Researcher: Which surface of the target does the binder cover?

Modeller: Mostly beta strands and neighbouring loops of CsrA, a bacterial translational regulator. The surface mixes small side chains with basic and acidic ones. All structures and binding effects discussed here are computed, not measured.

Researcher: The target sequence is: MLVITRREGEEVVIGDPKNPIGVVRIASVKGERVRIAFDFPREIEIHRREIADQIIIELDESPAVIGEIKPATAH

The starting antibody Fv is: VH: QVQLQQPGAELVKPGASVKLSCKASGYDFTLYFMHWVKQRPGHGLEWIGEIFPLIGYTNYNEKIQKKATLTADKSSSTAFMQLSSLTSEDSAVYYCARDTGDHTDNVWGAGTTVTVSS VL: DILLTQSPAILSVSPGERVSFSCRASQSVSSSLHWYQQRTNGSPRLLIKYASQLVSGIPSRFSGSGSGTDFTLSINSVESEDIANYYCQQDYDDISTFGSGTKLEIK

The predicted pose of the binder on its target:
């Protein structure tokens, strides 16, 4: 586990510095509100925790995946 | 030092579109949020939205019918706001403003007066 | 969206008097409440940031107080150059809002 202290306008480079996965910037700090800019390839998904949790719930509740597979495995 | 230059006036017809510019100088344009604010005659200030030019992130006031599209040209250090399907309700002064997170160095443009007239 | 209600709409005072401007938020904005001055034909000018912090270059006769939902801007001795509209603004959440403004007039 790693903790890095950053101030407004400062960055963290993710991955090999010669070929990084992406960069995180502290775009602004407004009291309790910290705005974080992510400069990553589009295929890397970045979600707020609560949105990620919602996505996981929806994937687990997909009826098409559950219903169609179960009849095939009955044999 | 830090300056935001806006054209003074735009006269447009109802139903048309207009693209307002805000040219920044004296700082790294890509690294700070730019905000847009509307002020109709005899009314207060109304926040329209913001752009972070480095990555093109935009965020708009959801209570206002979406009339605005925010863009930025990094090579010219210029933020743009396009207003579409204009009506008389869109006649206003439009400001661009840059702030820092701690509000140490807030800068406002002089505003562009948009007049929608048949 | 967080509604900011300013009262009264107009304040009329004599030079040298103390005046207070009220701003009430529809929900807590903690201390993320800022005060602007706008003179006729001018751009808004930040006076007080984060409820109570005086901005560099602003005269010390201006002060701010409050947190949560109730905020006050004060001028302890009004001068003629203080004739303007005064707005509160919050940037606590992703959608910023301004109050309706209070006009200061001097008799």

Numbering is sequential along each chain, and antibody residues carry VH or VL. Each candidate is compared with the baseline, the best design so far. What does VH E50->D + VL D91->N do?

Modeller: It is predicted to weaken binding. The substitutions shorten an acid in CDR-H2 and neutralize another in CDR-L3. Neither the starting design nor this candidate has a reliable placement on the target, so contacts cannot explain the result.

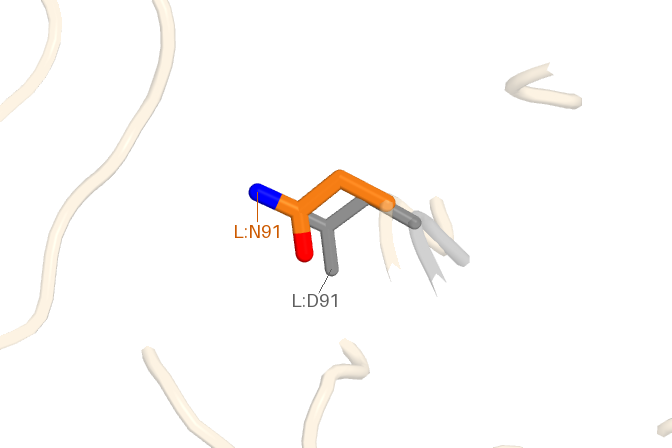
VL D91->N, with the old binder laid onto the new pose and no target residue near enough to draw; close-ups show old side chains gray, new ones orange and target residues blue. Throughout, dashed lines are the polar contacts of just the one model drawn; the text follows the consensus of the predictions, so the two can differ.

Researcher: What about VH L31->K?

Modeller: That is predicted to be neutral. A flexible positive side chain replaces a hydrophobic one in CDR-H1, but the binding mode stays uncertain, and leucine is kept.

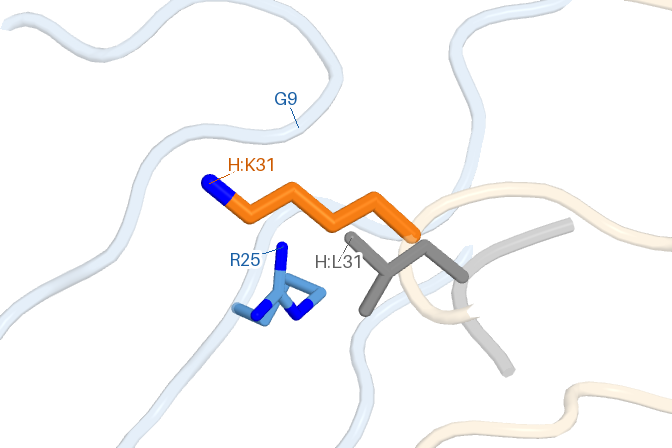
VH L31->K with target G9 and R25.

Researcher: And VH E50->Q + VL Y50->R?

Modeller: This candidate is less likely to bind, by the model. CDR-H2 loses a negative charge, and CDR-L2 trades an aromatic ring for a positive one. The added net positive charge might suit the target's basic residues poorly, but there is no dependable structure to confirm that.

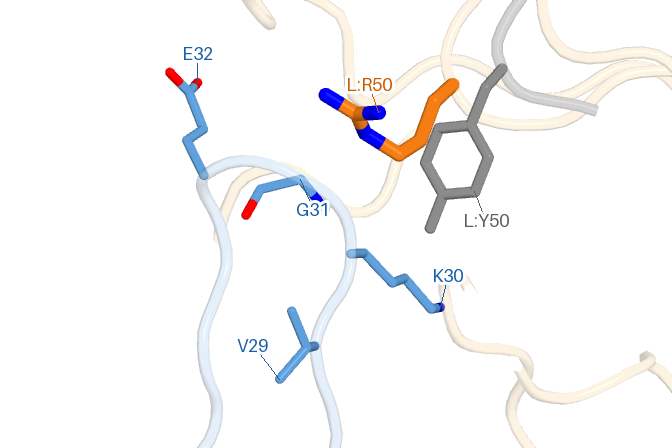
VL Y50->R with target V29, K30, G31 and E32.

Researcher: How does VH E50->Y + VH D99->N fare?

Modeller: The pair is predicted to be deleterious. It removes acids from both CDR-H2 and CDR-H3, and the placement remains unresolved. Every candidate altering VH E50 has ranked lower, though always with a second substitution that could be responsible.

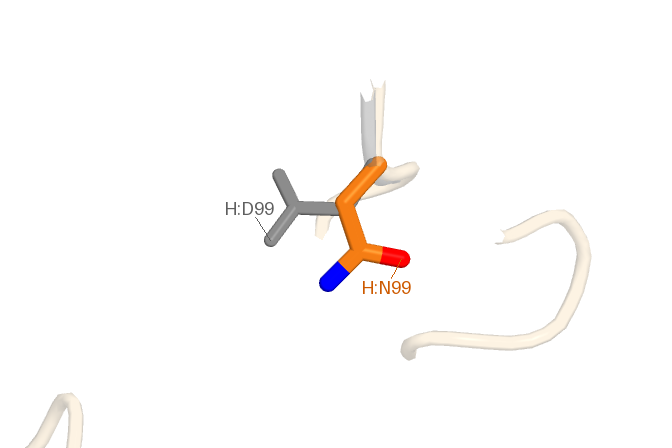
VH D99->N, with the old binder laid onto the new pose and no target residue within drawing range.

Researcher: What happens with VH F52->W + VH D99->A?

Modeller: Predicted binding weakens. The CDR-H2 ring grows while CDR-H3 loses a carboxylate. With no trustworthy complex, I cannot separate the effects of bulk and charge. The starting design remains the baseline.

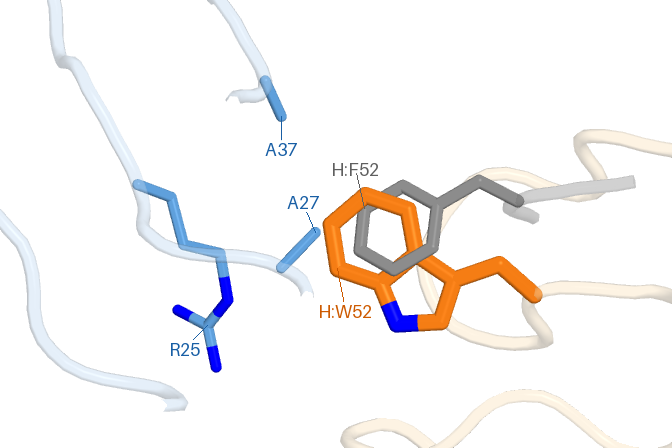
VH F52->W with target R25, A27 and A37.

Researcher: What about VH G101->S?

Modeller: It is predicted to strengthen binding greatly, and it becomes the baseline. With glycine at this CDR-H3 position, the model could not settle on an interface. Now it does, and the serine hydrogen-bonds to target E8. A small hydroxyl is a good partner for a carboxylate, and serine may also restrain the loop, since it allows fewer backbone shapes than glycine.

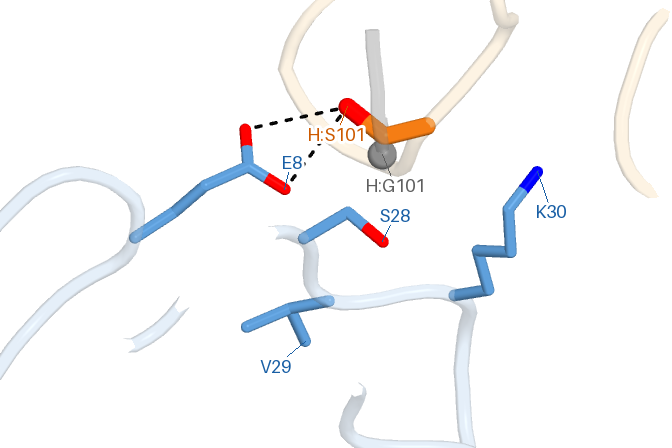
VH G101->S with target E8, S28, V29 and K30.

Researcher: And VH F33->E + VL Y50->E?

Modeller: The model makes this candidate far less likely to bind. In the baseline, VH F33 in CDR-H1 rests against target R35, and VL Y50 lies against target K30. With glutamates there, the placement becomes unreliable. Acids might seem natural partners for those residues, but arginine and lysine also offer long surfaces for rings to cover. Losing that packing probably matters, at one site or both.

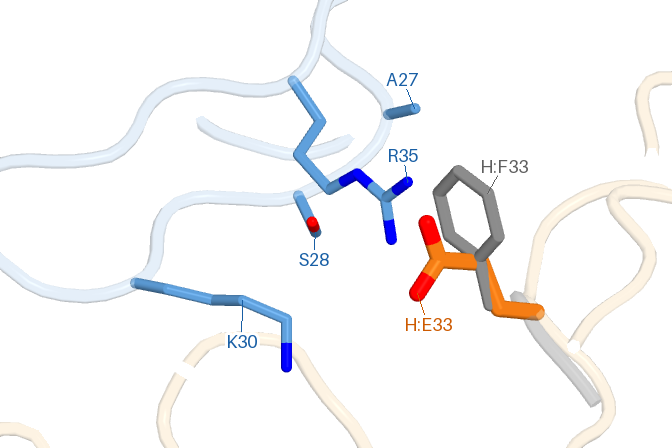
VH F33->E, with the variant laid onto the earlier design's pose, beside target A27, S28, K30 and R35.

Researcher: What does VH H103->N do?

Modeller: Its predicted effect is neutral. The CDR-H3 histidine leans on target E8, whereas asparagine hydrogen-bonds to it. The backbone of VL D93 also gains a hydrogen bond to target R33. The new bonds may merely offset the lost ring contact, and the baseline stays.

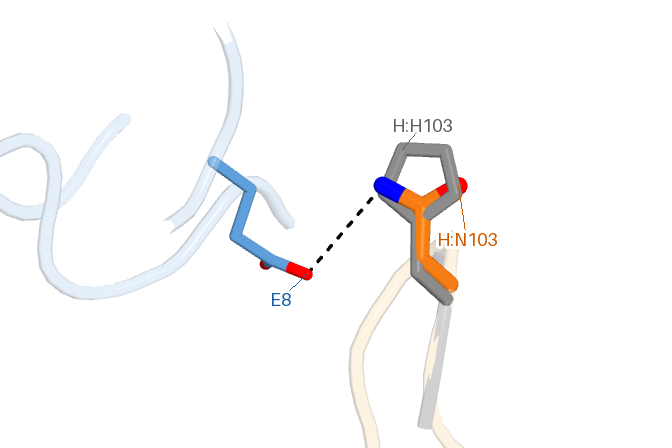
VH H103->N with target E8.

Researcher: How about VH T100->G + VH H103->N?

Modeller: Together they are predicted to be beneficial, and both are carried forward. VH T100 made a backbone hydrogen bond to target K30, while glycine only grazes target S28 and K30. VH N103 again bonds to target E8, and the VL D93 backbone to target R33. VH F33 now reaches target S28, and target R33 switches a salt bridge from VL D94 to VH D99.

Since the asparagine alone was neutral, replacing threonine appears to make the difference, at least in this pairing. Removing its branched side chain may let CDR-H3 and its neighbours seat better.

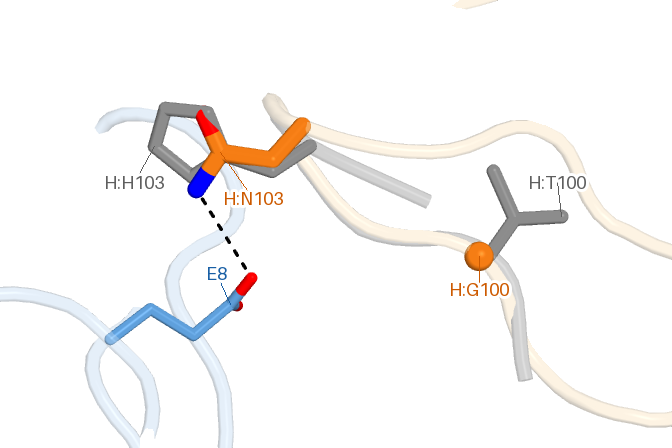
VH T100->G + VH H103->N with target E8.

Researcher: What about VH I55->V + VH S101->F?

Modeller: Binding is predicted to weaken sharply. VH I55 in CDR-H2 sat against target D39, and VH S101 bonded to target E8. The candidate has no well-defined interface. Valine shortens the reach of the first position, while phenylalanine removes the hydroxyl and may crowd the second. Either could contribute.

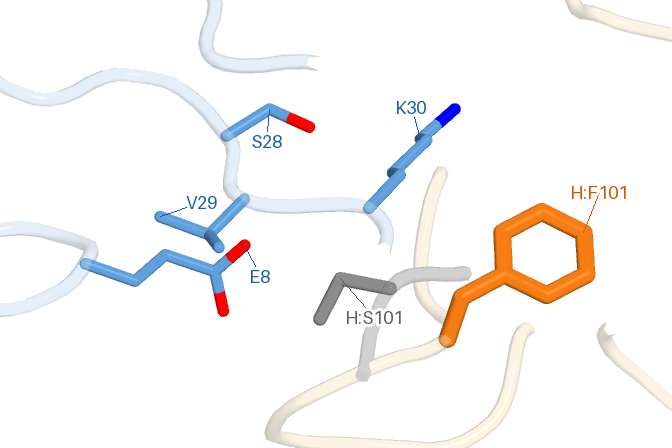
VH S101->F with target E8, S28, V29 and K30.

Researcher: And VH G100->D?

Modeller: The model expects essentially unchanged binding, so glycine stays. Where glycine made only glancing contact, aspartate lies against target K30 and forms a salt bridge with it. VH L31 gains packing with target R25, VL H34 with target K30, and VL Y50 with target G31, while the VL D93 backbone loses its bond to target R33.

The cost of stripping water from the charges may cancel the gains. Aspartate's tolerance also suggests that the earlier benefit came from losing threonine, more than from a need for glycine.

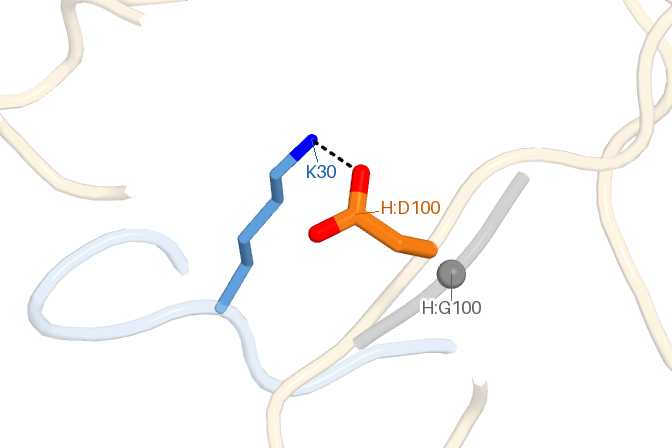
VH G100->D with target K30.

Researcher: How does VH F33->L + VL D94->N fare?

Modeller: It is predicted to be strongly deleterious. VH F33 covered target A27, S28 and R35, while VL D94 in CDR-L3 formed salt bridges with target R35 and R48. After the substitutions, the model cannot place the antibody reliably. Leucine lacks the flat ring and asparagine lacks the charge, so the pair plausibly undermines the hold on target R35 from both sides.

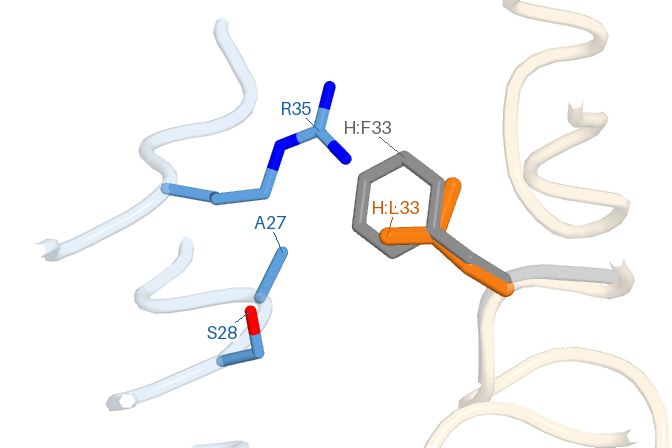
VH F33->L with target A27, S28 and R35.

Researcher: What happens with VH F52->I + VH S101->Y?

Modeller: This candidate is much less likely to bind, by the model. The ring of VH F52 spanned target R25, A27 and A37, and VH S101 bonded to target E8. No dependable binding mode survives. Isoleucine may cover the flat alanine patch poorly, and tyrosine holds its hydroxyl much farther out than serine does. Both aromatics tried at VH 101 accompany large predicted losses, but neither was tested alone.

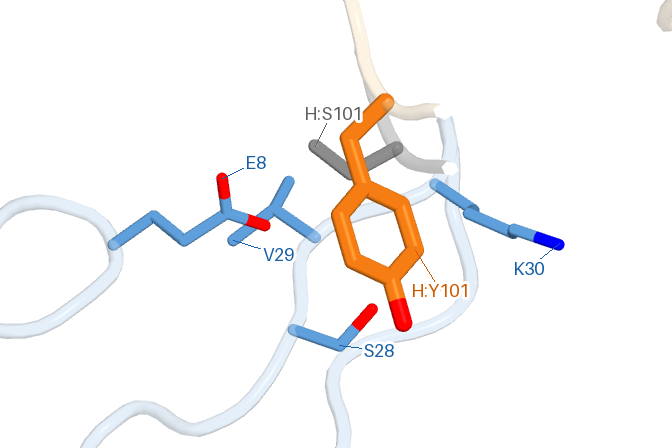
VH S101->Y, with the variant laid onto the earlier design's pose, beside target E8, S28, V29 and K30.

Researcher: What about VH L31->I + VL H34->E?

Modeller: The combination is predicted to strengthen binding and becomes the baseline. Leucine only brushed target R25 and A27, whereas isoleucine settles against target R25. VL 34, in CDR-L1, makes no persistent target contact as either histidine or glutamate. Nearby, VL S30 gains a hydrogen bond to target E32, and VL Y50 meets target G31 and bonds to the backbone of target E32. The VL D93 backbone bond to target R33 disappears.

Isoleucine's shape may fit the arginine better, and glutamate may act indirectly on the VL loops. Neither can be credited separately.

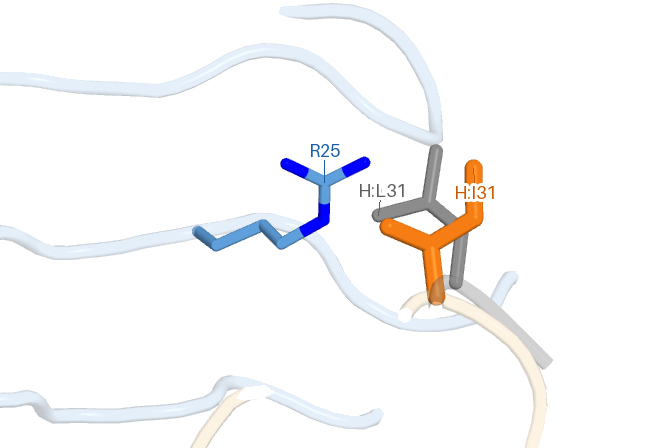
VH L31->I with target R25.

Researcher: And VH I31->L + VH S101->D?

Modeller: Here the prediction is weaker binding, so the baseline holds. Leucine returns to skimming target R25 and A27. Aspartate touches target E8, putting like charges together where serine offered a hydrogen bond. VH F52 also loses contact with target A37, and VH I55 with target D39. Repulsion is a plausible cause, though the looser contact at VH 31 may share the blame.

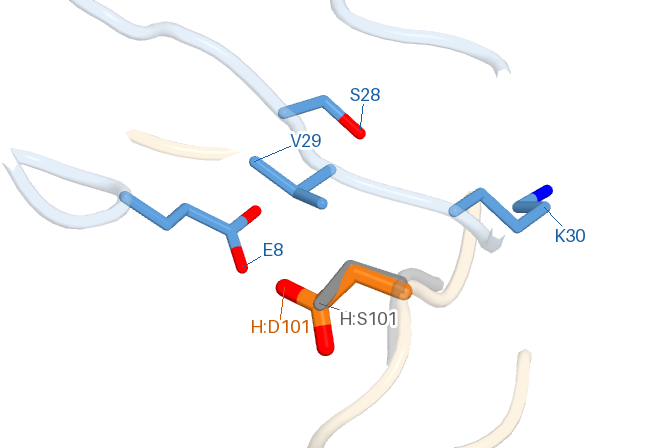
VH S101->D with target E8, S28, V29 and K30.

Researcher: Which design comes out best overall?

Modeller: The one carrying VH L31->I + VH T100->G + VH G101->S + VH H103->N + VL H34->E. It has a confidently modelled interface and is predicted to bind far better than the starting design.

Its sequence is: VH: QVQLQQPGAELVKPGASVKLSCKASGYDFTIYFMHWVKQRPGHGLEWIGEIFPLIGYTNYNEKIQKKATLTADKSSSTAFMQLSSLTSEDSAVYYCARDGSDNTDNVWGAGTTVTVSS VL: DILLTQSPAILSVSPGERVSFSCRASQSVSSSLEWYQQRTNGSPRLLIKYASQLVSGIPSRFSGSGSGTDFTLSINSVESEDIANYYCQQDYDDISTFGSGTKLEIK

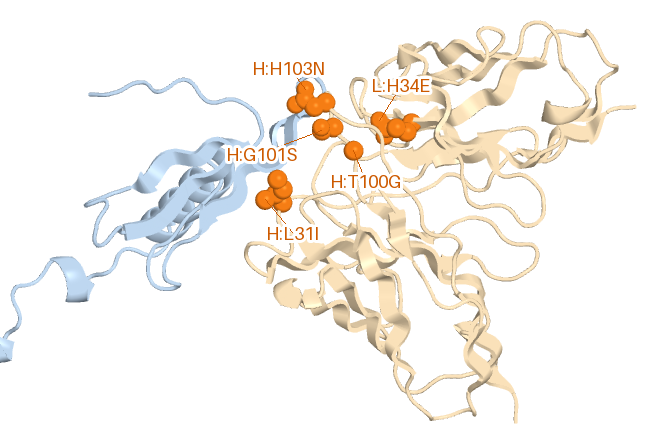
The whole final complex, with the target pale blue, the binder pale orange and side chains that differ from the start as orange spheres.

Researcher: What does this target want from a binder?

Modeller: The predictions favor compact, uncharged hydrogen-bond donors facing target E8. VH S101 has the clearest support, and VH N103 joins it. Beside them, glycine or aspartate suits VH 100 better than threonine, and VH D102 pairs backbone to backbone with target V29.

Across the strands, they favor rings and hydrophobic side chains. VH F33 and VH F52 cover target A27 and reach target R35 and A37 respectively. VH I31 and VH L54 meet target R25, and VH I55 meets target D39. At the loop, VL Y50 lies over target K30 and G31, and both it and VL S30 bond to target E32.

Acids serve the basic residues: VH E50 pairs with target R35, VH D99 with target K30, VL D91 with target K30 and R33, and VL D94 with target R35 and R48.

The predictions argue against bulk or negative charge at VH 101, replacing the interface rings, and neutralizing those acids, although these warnings all rest on paired substitutions. They favor keeping rings and acids together around the target's basic side chains, with a small hydroxyl facing target E8.